Student: What chemical problem does this site on the PIN domain-containing protein pose?

Tutor: Its largely helical surface mixes leucines and alanines with charged and polar side chains, so a binder faces both greasy patches and groups that are costly to strip of water. All structures and outcomes here come from computation, not experiment.

Student: The target is: MGATRGMNRPRIVLDTNVLLSALLFQSGAVAWLRGSWQSGAFTPLISHDTAAELLRVLTYPKFRLSEDERQAVLADYLPWCETVIIPNPPPTIPQCRDAFDHPFLELAIAGRADALVTGDRDLLALTQEFPVPIVTPAQAGDMLGR

The starting minibinder is: MSEKQKEELIDLLTDVLGELLELVQKNKEEAEKYWNLAKSFISHAVDIVGVMEKEGSEDPKEFIIKYLKEKAGDSEVLKELIEFAEKVLYR

A model of the two together, with the target as the first chain:
């Protein structure tokens, strides 16, 4: 009767662009993600390096967020995340064209993720040689029964 | 500011944020307090990068603390954040 482990809640890595799109835009292909992690439909994973990437991208002028907007955006995400410590040395990953993608691949392995969600074609192309499914947001929605 | 210095600054800011978020998770009785510190820190972290890029600095740890002290005034939240950040950055 009583389940003693939470194996029924998917563990998902969101790349920074998918995450920011879900947090900053009320409509679009990824808008459903925000309500889903807040309702516990999946557990988003984060590591030191992916958190650092998020802070770095938020310094880019194109977002032009006010202080209150930055606080609100991160408050709607970070409390639901599970923090994963990446081992040293980090997990072996396939070669990818952009070194900035390495932390997401490492997090997916180290965190025992059920999926890495991205719109990036270079990451999607790795799915055949990567032990964690790399999927689009639409595919992730199908996985979660949306 | 060089790309190496910017990355060092971002790593240091992330260290402070990470420790605050861990305390939110571990200390249910004080979770609201630590979450208020984390929100305050996030609000300043992006600005700290921008100001350091403009003004330059040789010591990112000292720059973070200096920035927060200049913003503190009589704010008890920022005074607490400064004490916490010093512990993390100079441990």
């Amino acid at each position: 009767m009583g389940a003693t482990r939470g194996m029924n809640r998917p563990r998902i890595v969101l790349d920074t662009n998918v995450l920011l799109s879900a947090l900053l835009f009320q409509s679009g292909a990824v808008a459903w993600l925000r309500g889903s992690w807040q309702s516990g439909a999946f557990t988003p994973l984060i590591s030191h390096d992916t958190a650092a990437e998020l802070l770095r991208v938020l310094t880019y002028p194109k977002f032009r967020l006010s202080e209150d907007e930055r606080q609100a955006v991160l408050a709607d995400y970070l409390p639901w995340c599970e923090t994963v410590i990446i081992p040293n040395p980090p997990p072996t990953i396939p070669q990818c064209r952009d070194a900035f993608d390495h932390p997401f691949l490492e997090l997916a392995i180290a965190g025992r993720a059920d999926a890495l969600v991205t719109g990036d074609r270079d990451l999607l192309a790795l799915t055949q040689e990567f032990p964690v499914p790399i999927v689009t947001p639409a595919q992730a929605g199908d996985m979660l029964g949306r | 500011m060089s790309e190496k210095q910017k990355e060092e600054l971002i790593d240091l800011l992330t260290d402070v944020l990470g420790e605050l978020l861990e305390l939110v998770q571990k200390n249910k009785e004080e979770a609201e307090k630590y979450w208020n510190l984390a929100k305050s820190f996030i609000s300043h972290a992006v600005d700290i990068v921008g100001v350091m890029e403009k003004e330059g600095s040789e010591d990112p740890k000292e720059f973070i603390i200096k920035y927060l002290k200049e913003k503190a005034g009589d704010s008890e939240v920022l005074k607490e954040l400064i004490e916490f950040a010093e512990k993390v950055l100079y441990r």

How do they meet?

Tutor: Binder helix 1 runs past target R56, A52, H48 and L78, while helix 2 faces target T59 and the stretch from E67 to P79. Each round mutates the best binder so far, the parent sequence, and is judged against it.

Student: Is I10V+D11E+K39N bad news for binding?

Tutor: Yes, very bad news in the prediction. In the parent sequence, I10 rests against target A52 and R56, D11 grazes target H48 and A52, and K39 meets target Q71. The variant has no reliable placement, so its contacts cannot reveal which mutation hurts.

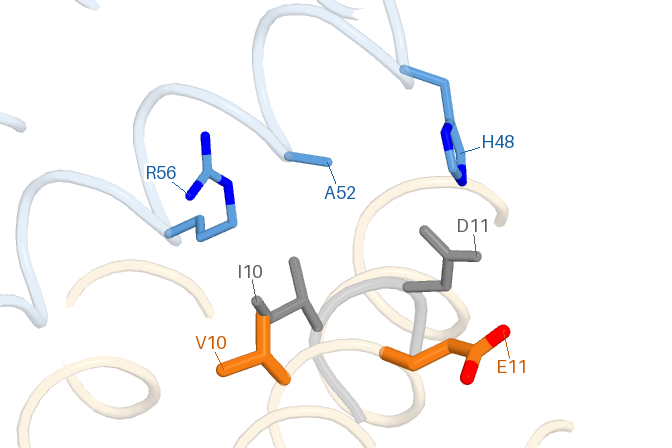
I10V and D11E near target H48, A52 and R56, with old side chains gray, new ones orange and target residues blue. The close-ups each come from a single predicted structure, whose polar contacts are dashed; the text counts only contacts that most of the models share.

Student: Is binding gained or reduced with K39M+I42E?

Tutor: Sharply reduced, as modelled. Binder K39 and I42 lie against target Q71 and L74 respectively, and no convincing complex forms once they change. Putting a carboxylate against leucine is a plausible cause.

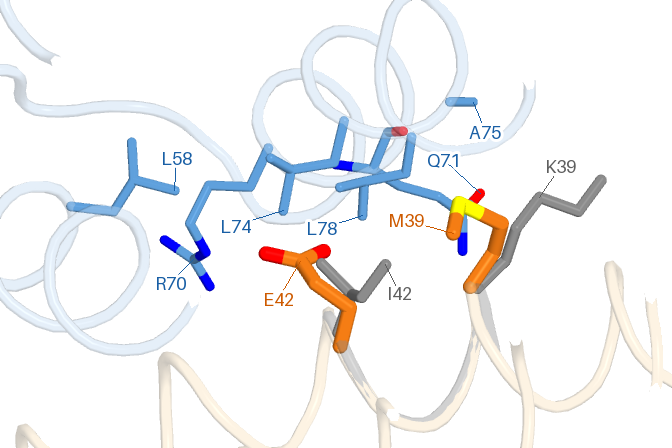
K39M and I42E overlaid on the earlier pose, near target Q71, L74 and L78.

Student: Briefly, how does D11R+L21E change binding?

Tutor: It badly erodes predicted binding, leaving no dependable pose. Binder D11 has little contact to lose, whereas L21 covers target L78, so the charge at 21 seems the likelier culprit.

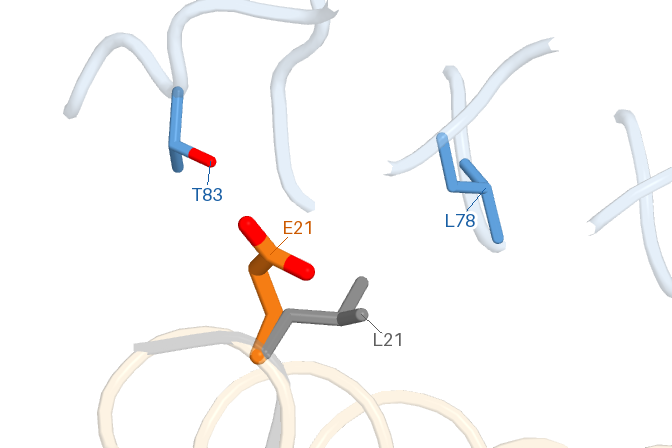
L21E overlaid on the earlier pose, beside target L78 and T83.

Student: Is T14V+A45I+V46I worth pursuing?

Tutor: Yes, it is predicted to bind better and becomes the parent sequence. V14 keeps threonine's contacts with target H48, A51 and A52. I45 reaches target L55, where alanine has no steady partner. Position 46 leaves target L58 and T59 for E67, Q71 and L74, keeping R70. Added nonpolar contact probably outweighs binder D47's lost salt bridge to target R70, though no single mutation can take credit.

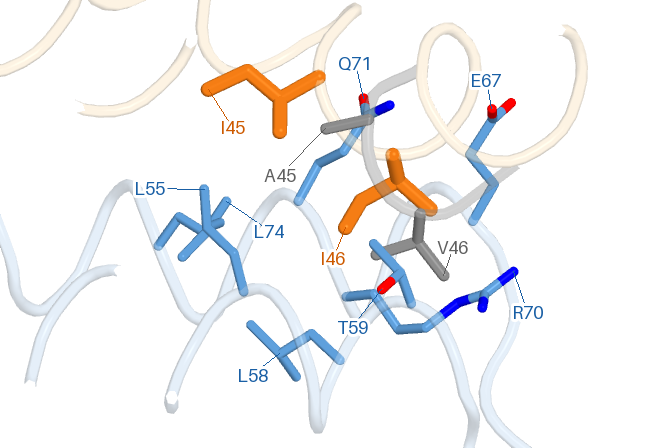
A45I and V46I among target L55, E67, R70, Q71 and L74.

Student: Is binding better after D11S+Q25W+I42L, or not?

Tutor: Not better; it is computed to be far worse, with no trustworthy pose. Beforehand, D11 touches target H48, Q25 hydrogen-bonds to the target's C81 backbone, and I42 meets target L74. Tryptophan's bulk or leucine's different branching might spoil the fit.

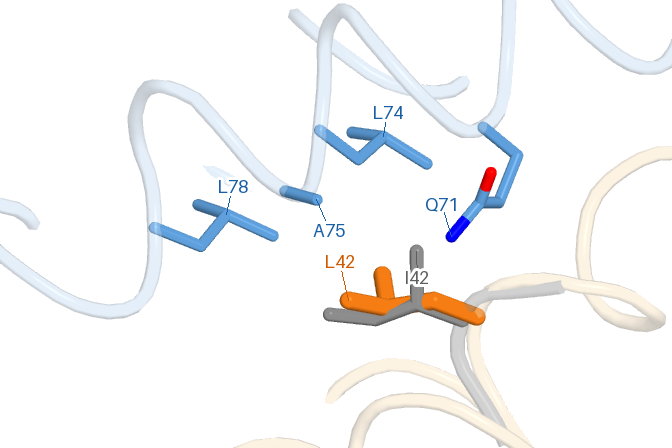
I42L beside target Q71, L74, A75 and L78.

Student: Is D47K going to bind the target worse?

Tutor: No, better, by prediction, and it is carried forward. Binder D47 holds a negative charge near target E67, whereas lysine forms a salt bridge with that glutamate. This mutation stands alone, and relief of the repulsion is a likely reason for the gain.

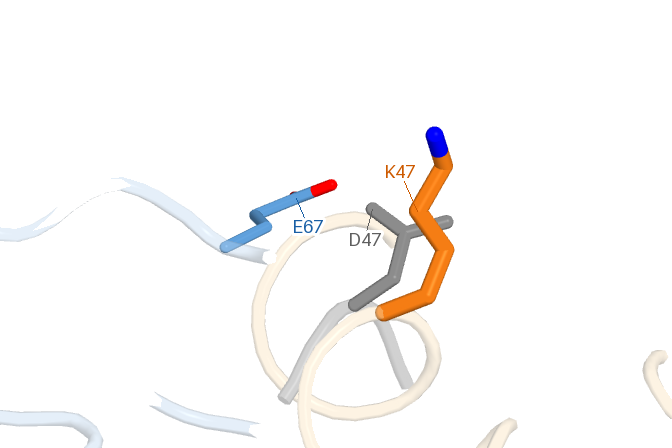
D47K beside target E67.

Student: Does I10V+D11P+S43T spell bad news?

Tutor: Yes, modelled binding falls steeply, and no clear pose emerges. In the parent sequence, I10 nestles among target A52, L55 and R56, and S43 makes a backbone hydrogen bond to target Q71. Valine shortens the reach at 10, while proline may distort helix 1.

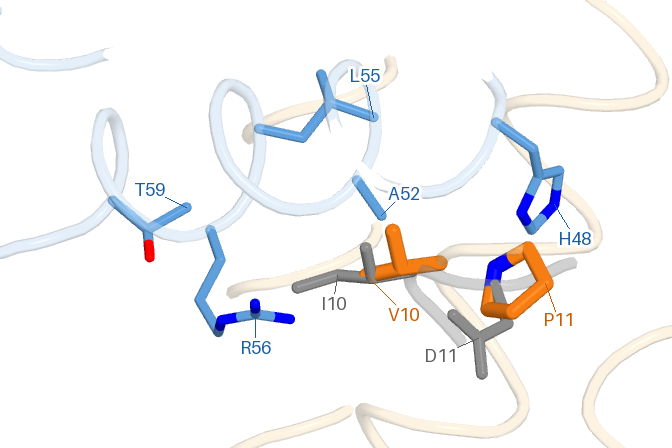
I10V and D11P near target H48, A52, L55 and R56.

Student: Does I10H+V49L gain or lose binding?

Tutor: It loses a great deal, in the prediction. Histidine brings a polar ring to I10's place by target A52 and L55, and leucine enlarges the side chain facing target T59. Either could interfere; without a credible complex, the cause stays open.

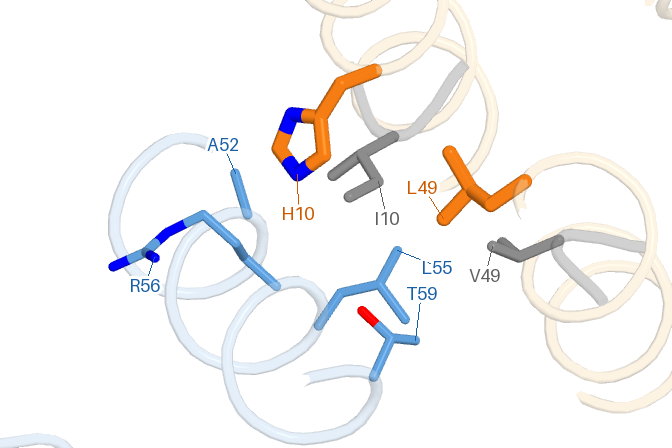
I10H and V49L near target A52, L55, R56 and T59.

Student: What does V14M+Q25K do to binding?

Tutor: It severely weakens computed binding, and the placement becomes uncertain. Binder V14 fits against target H48, A51, A52 and L55, where methionine may be too long. Replacing Q25 also risks its hydrogen bond to the target backbone.

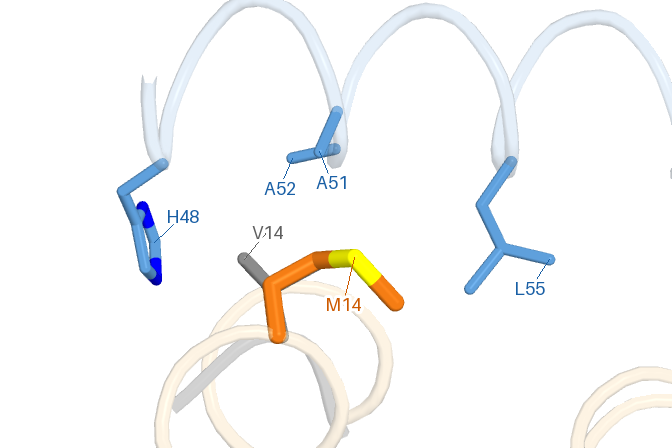
V14M against target H48, A51, A52 and L55.

Student: Is G18I+G50D worth following up?

Tutor: Yes, it is expected to bind far better and becomes the parent sequence. Neither glycine has a steady target contact. Now I18 leans on target H48, and D50 forms a salt bridge with target R70 despite nearby target E67. Binder L21 and Q25 also gain target T83, while binder L13 gains target L55 as V14 loses it. Both replacements could stabilize their helices too, since glycine is so flexible.

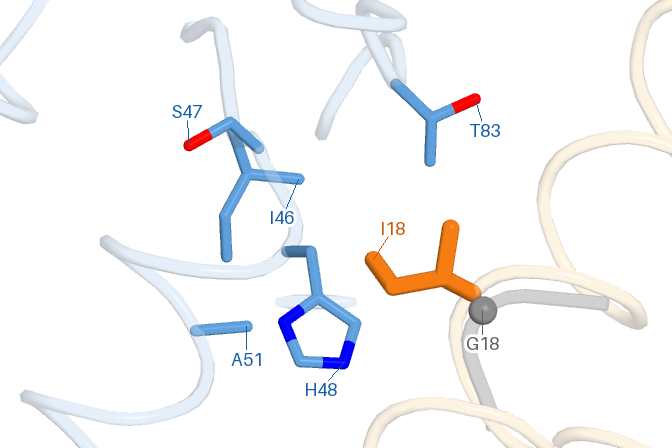
G18I near target I46, S47, H48, A51 and T83.

Student: Does binding improve after E22L+W35D, or not?

Tutor: No, it is predicted to be much worse, without a settled pose. In the parent sequence, E22 touches target I85 and W35 lies against target P79. Aromatic rings suit proline's surface, so a small charged replacement at 35 may be costly.

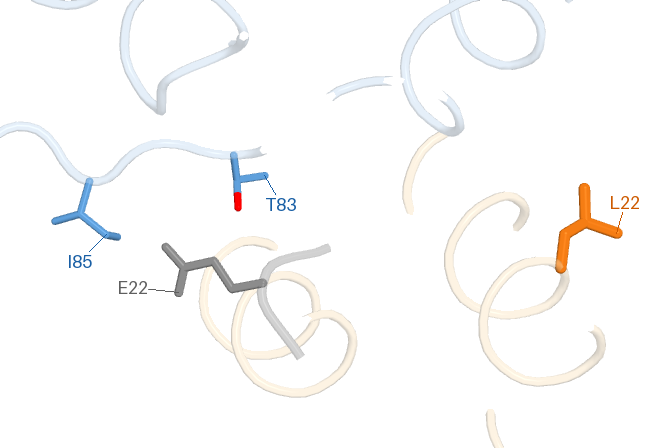
E22L overlaid on the earlier pose, beside target T83 and I85.

Student: Will D11Q+L21M+E22L bind worse?

Tutor: No, better, as modelled, and all three are kept. M21 contacts target L78 in place of T83, and L22 covers target T83 as well as I85. Q11 only skims the target, giving up aspartate's hold on H48, and binder Q25 trades its earlier hydrogen bonds for one to the target's T83 backbone. Better nonpolar coverage plausibly helps. E22L's presence here also points to W35D as the previous round's problem.

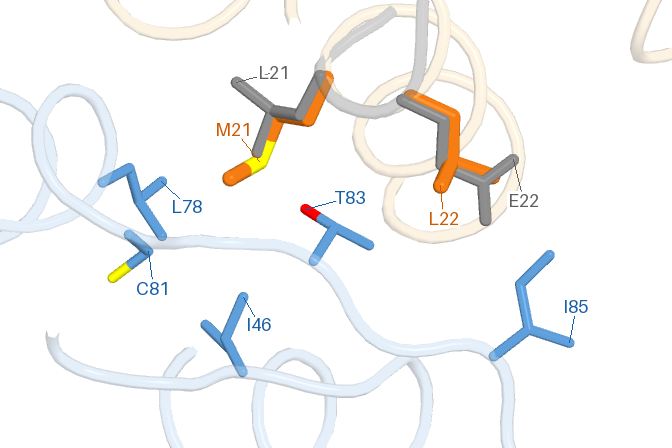
L21M and E22L near target L78, C81, T83 and I85.

Student: Is K6V+V14Y+L22Q bad for binding?

Tutor: Yes, very bad by prediction, with no reliable arrangement. Binder K6 hydrogen-bonds to the target's T59 backbone, which valine's side chain cannot do. Tyrosine may crowd target A51 and A52, and glutamine puts a polar group by target I85.

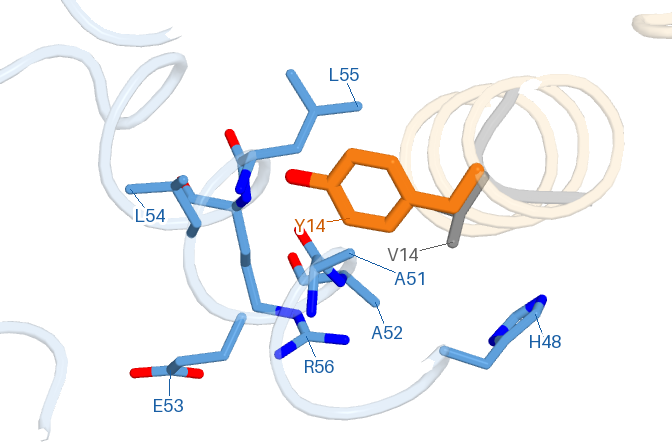
V14Y overlaid on the earlier pose, among target H48, A51, A52 and L55.

Student: Is binding gained or reduced with E7R+Q25H+I46R?

Tutor: Greatly reduced, in the computation, and no firm pose results. Binder E7 pairs with target R56, Q25 meets target T83, and binder I46 touches target R70 and L74. Each new arginine would face a target arginine, suggesting repulsion.

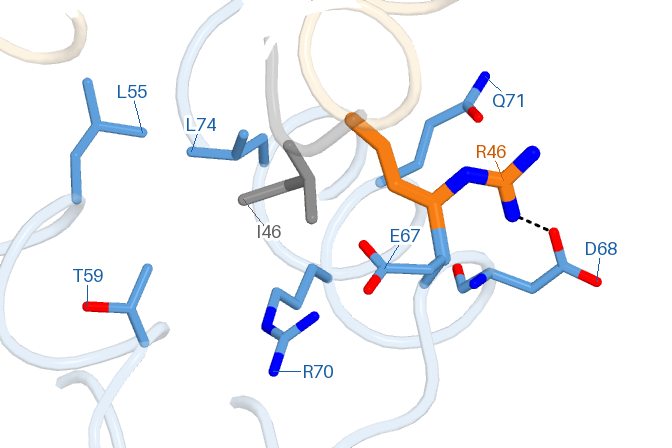
I46R among target E67, R70, Q71 and L74.

Student: How does I46E alone change binding?

Tutor: It erodes predicted binding. Glutamate makes a salt bridge with target R70 but drops isoleucine's contacts with target E67, Q71 and L74. Binder K47 also loses target E67, and I45 loses target L74. The new charge pair apparently cannot repay those losses.

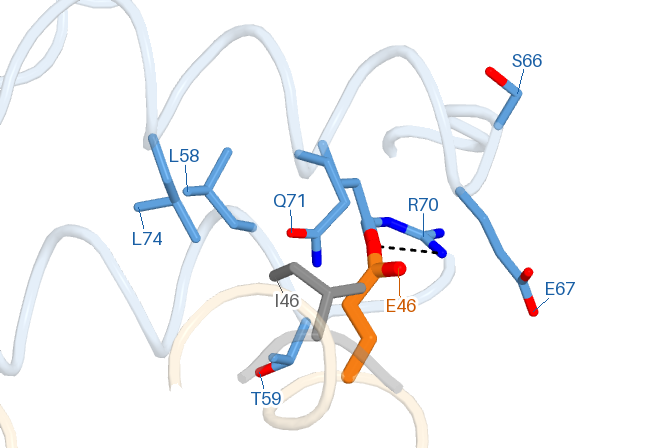
I46E near target E67, R70, Q71 and L74.

Student: Does W35Y+I45H merit pursuing?

Tutor: No, it is modelled to bind worse. Y35 still meets target P79, but H45 only brushes target L55 and L74, which isoleucine sits firmly against. Binder L17 also loses target L78. The contacts suggest position 45 is responsible, without isolating it.

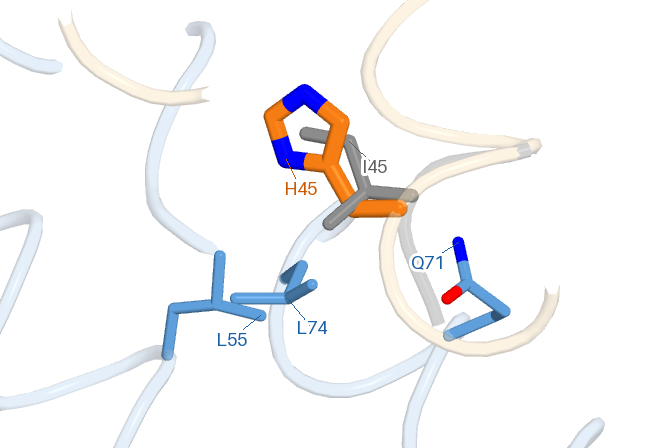
I45H beside target L55, Q71 and L74.

Student: Is binding better after K47H, or not?

Tutor: Not better; predicted binding is about unchanged, so K47 stays. Histidine replaces the salt bridge to target E67 with a hydrogen bond, and binder Q25 gains one to target T83. Avoiding an acid at 47 may matter more than supplying a positive charge.

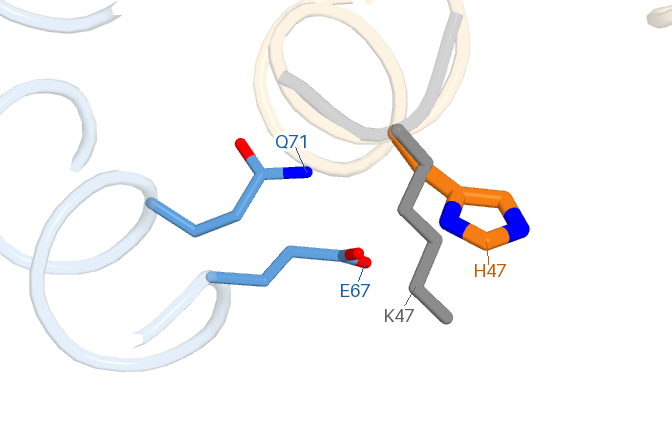
K47H beside target E67 and Q71.

Student: Which design is best overall?

Tutor: The one carrying D11Q+T14V+G18I+L21M+E22L+A45I+V46I+D47K+G50D. It has a confidently modelled interface and is predicted to bind far better than the start.

Its sequence is: MSEKQKEELIQLLVDVLIELMLLVQKNKEEAEKYWNLAKSFISHIIKIVDVMEKEGSEDPKEFIIKYLKEKAGDSEVLKELIEFAEKVLYR

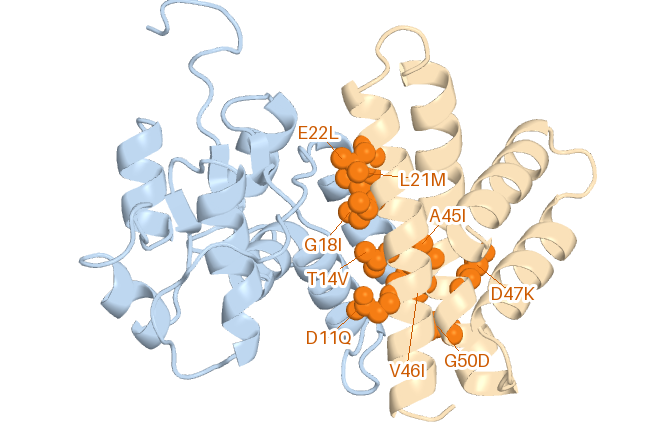
The final complex, with the target pale blue, the binder pale orange and side chains that differ from the start as orange spheres.

Student: What does this target want from a binder?

Tutor: The predictions favor a nonpolar face across both helices. On helix 1, I10 and a compact V14 cover the area around target A52, while I18, M21 and L22 extend over target H48, L78, T83 and I85. On helix 2, an aromatic residue at 35 meets target P79, and isoleucines at 42, 45 and 46 gather around target L74.

Around that face, they favor complementary polar partners: binder K6 for the target's T59 backbone, E7 for target R56, Q25 for target T83, D50 for target R70, and lysine or histidine at 47 for target E67.

They disfavor glutamate at binder position 46 and aspartate at 47 most clearly. Less certainly, because those mutations come in groups, they argue against bulk at 14, acids at 21, 35 or 42, histidine at 10 or 45, arginine at 7 or 46, and proline within helix 1.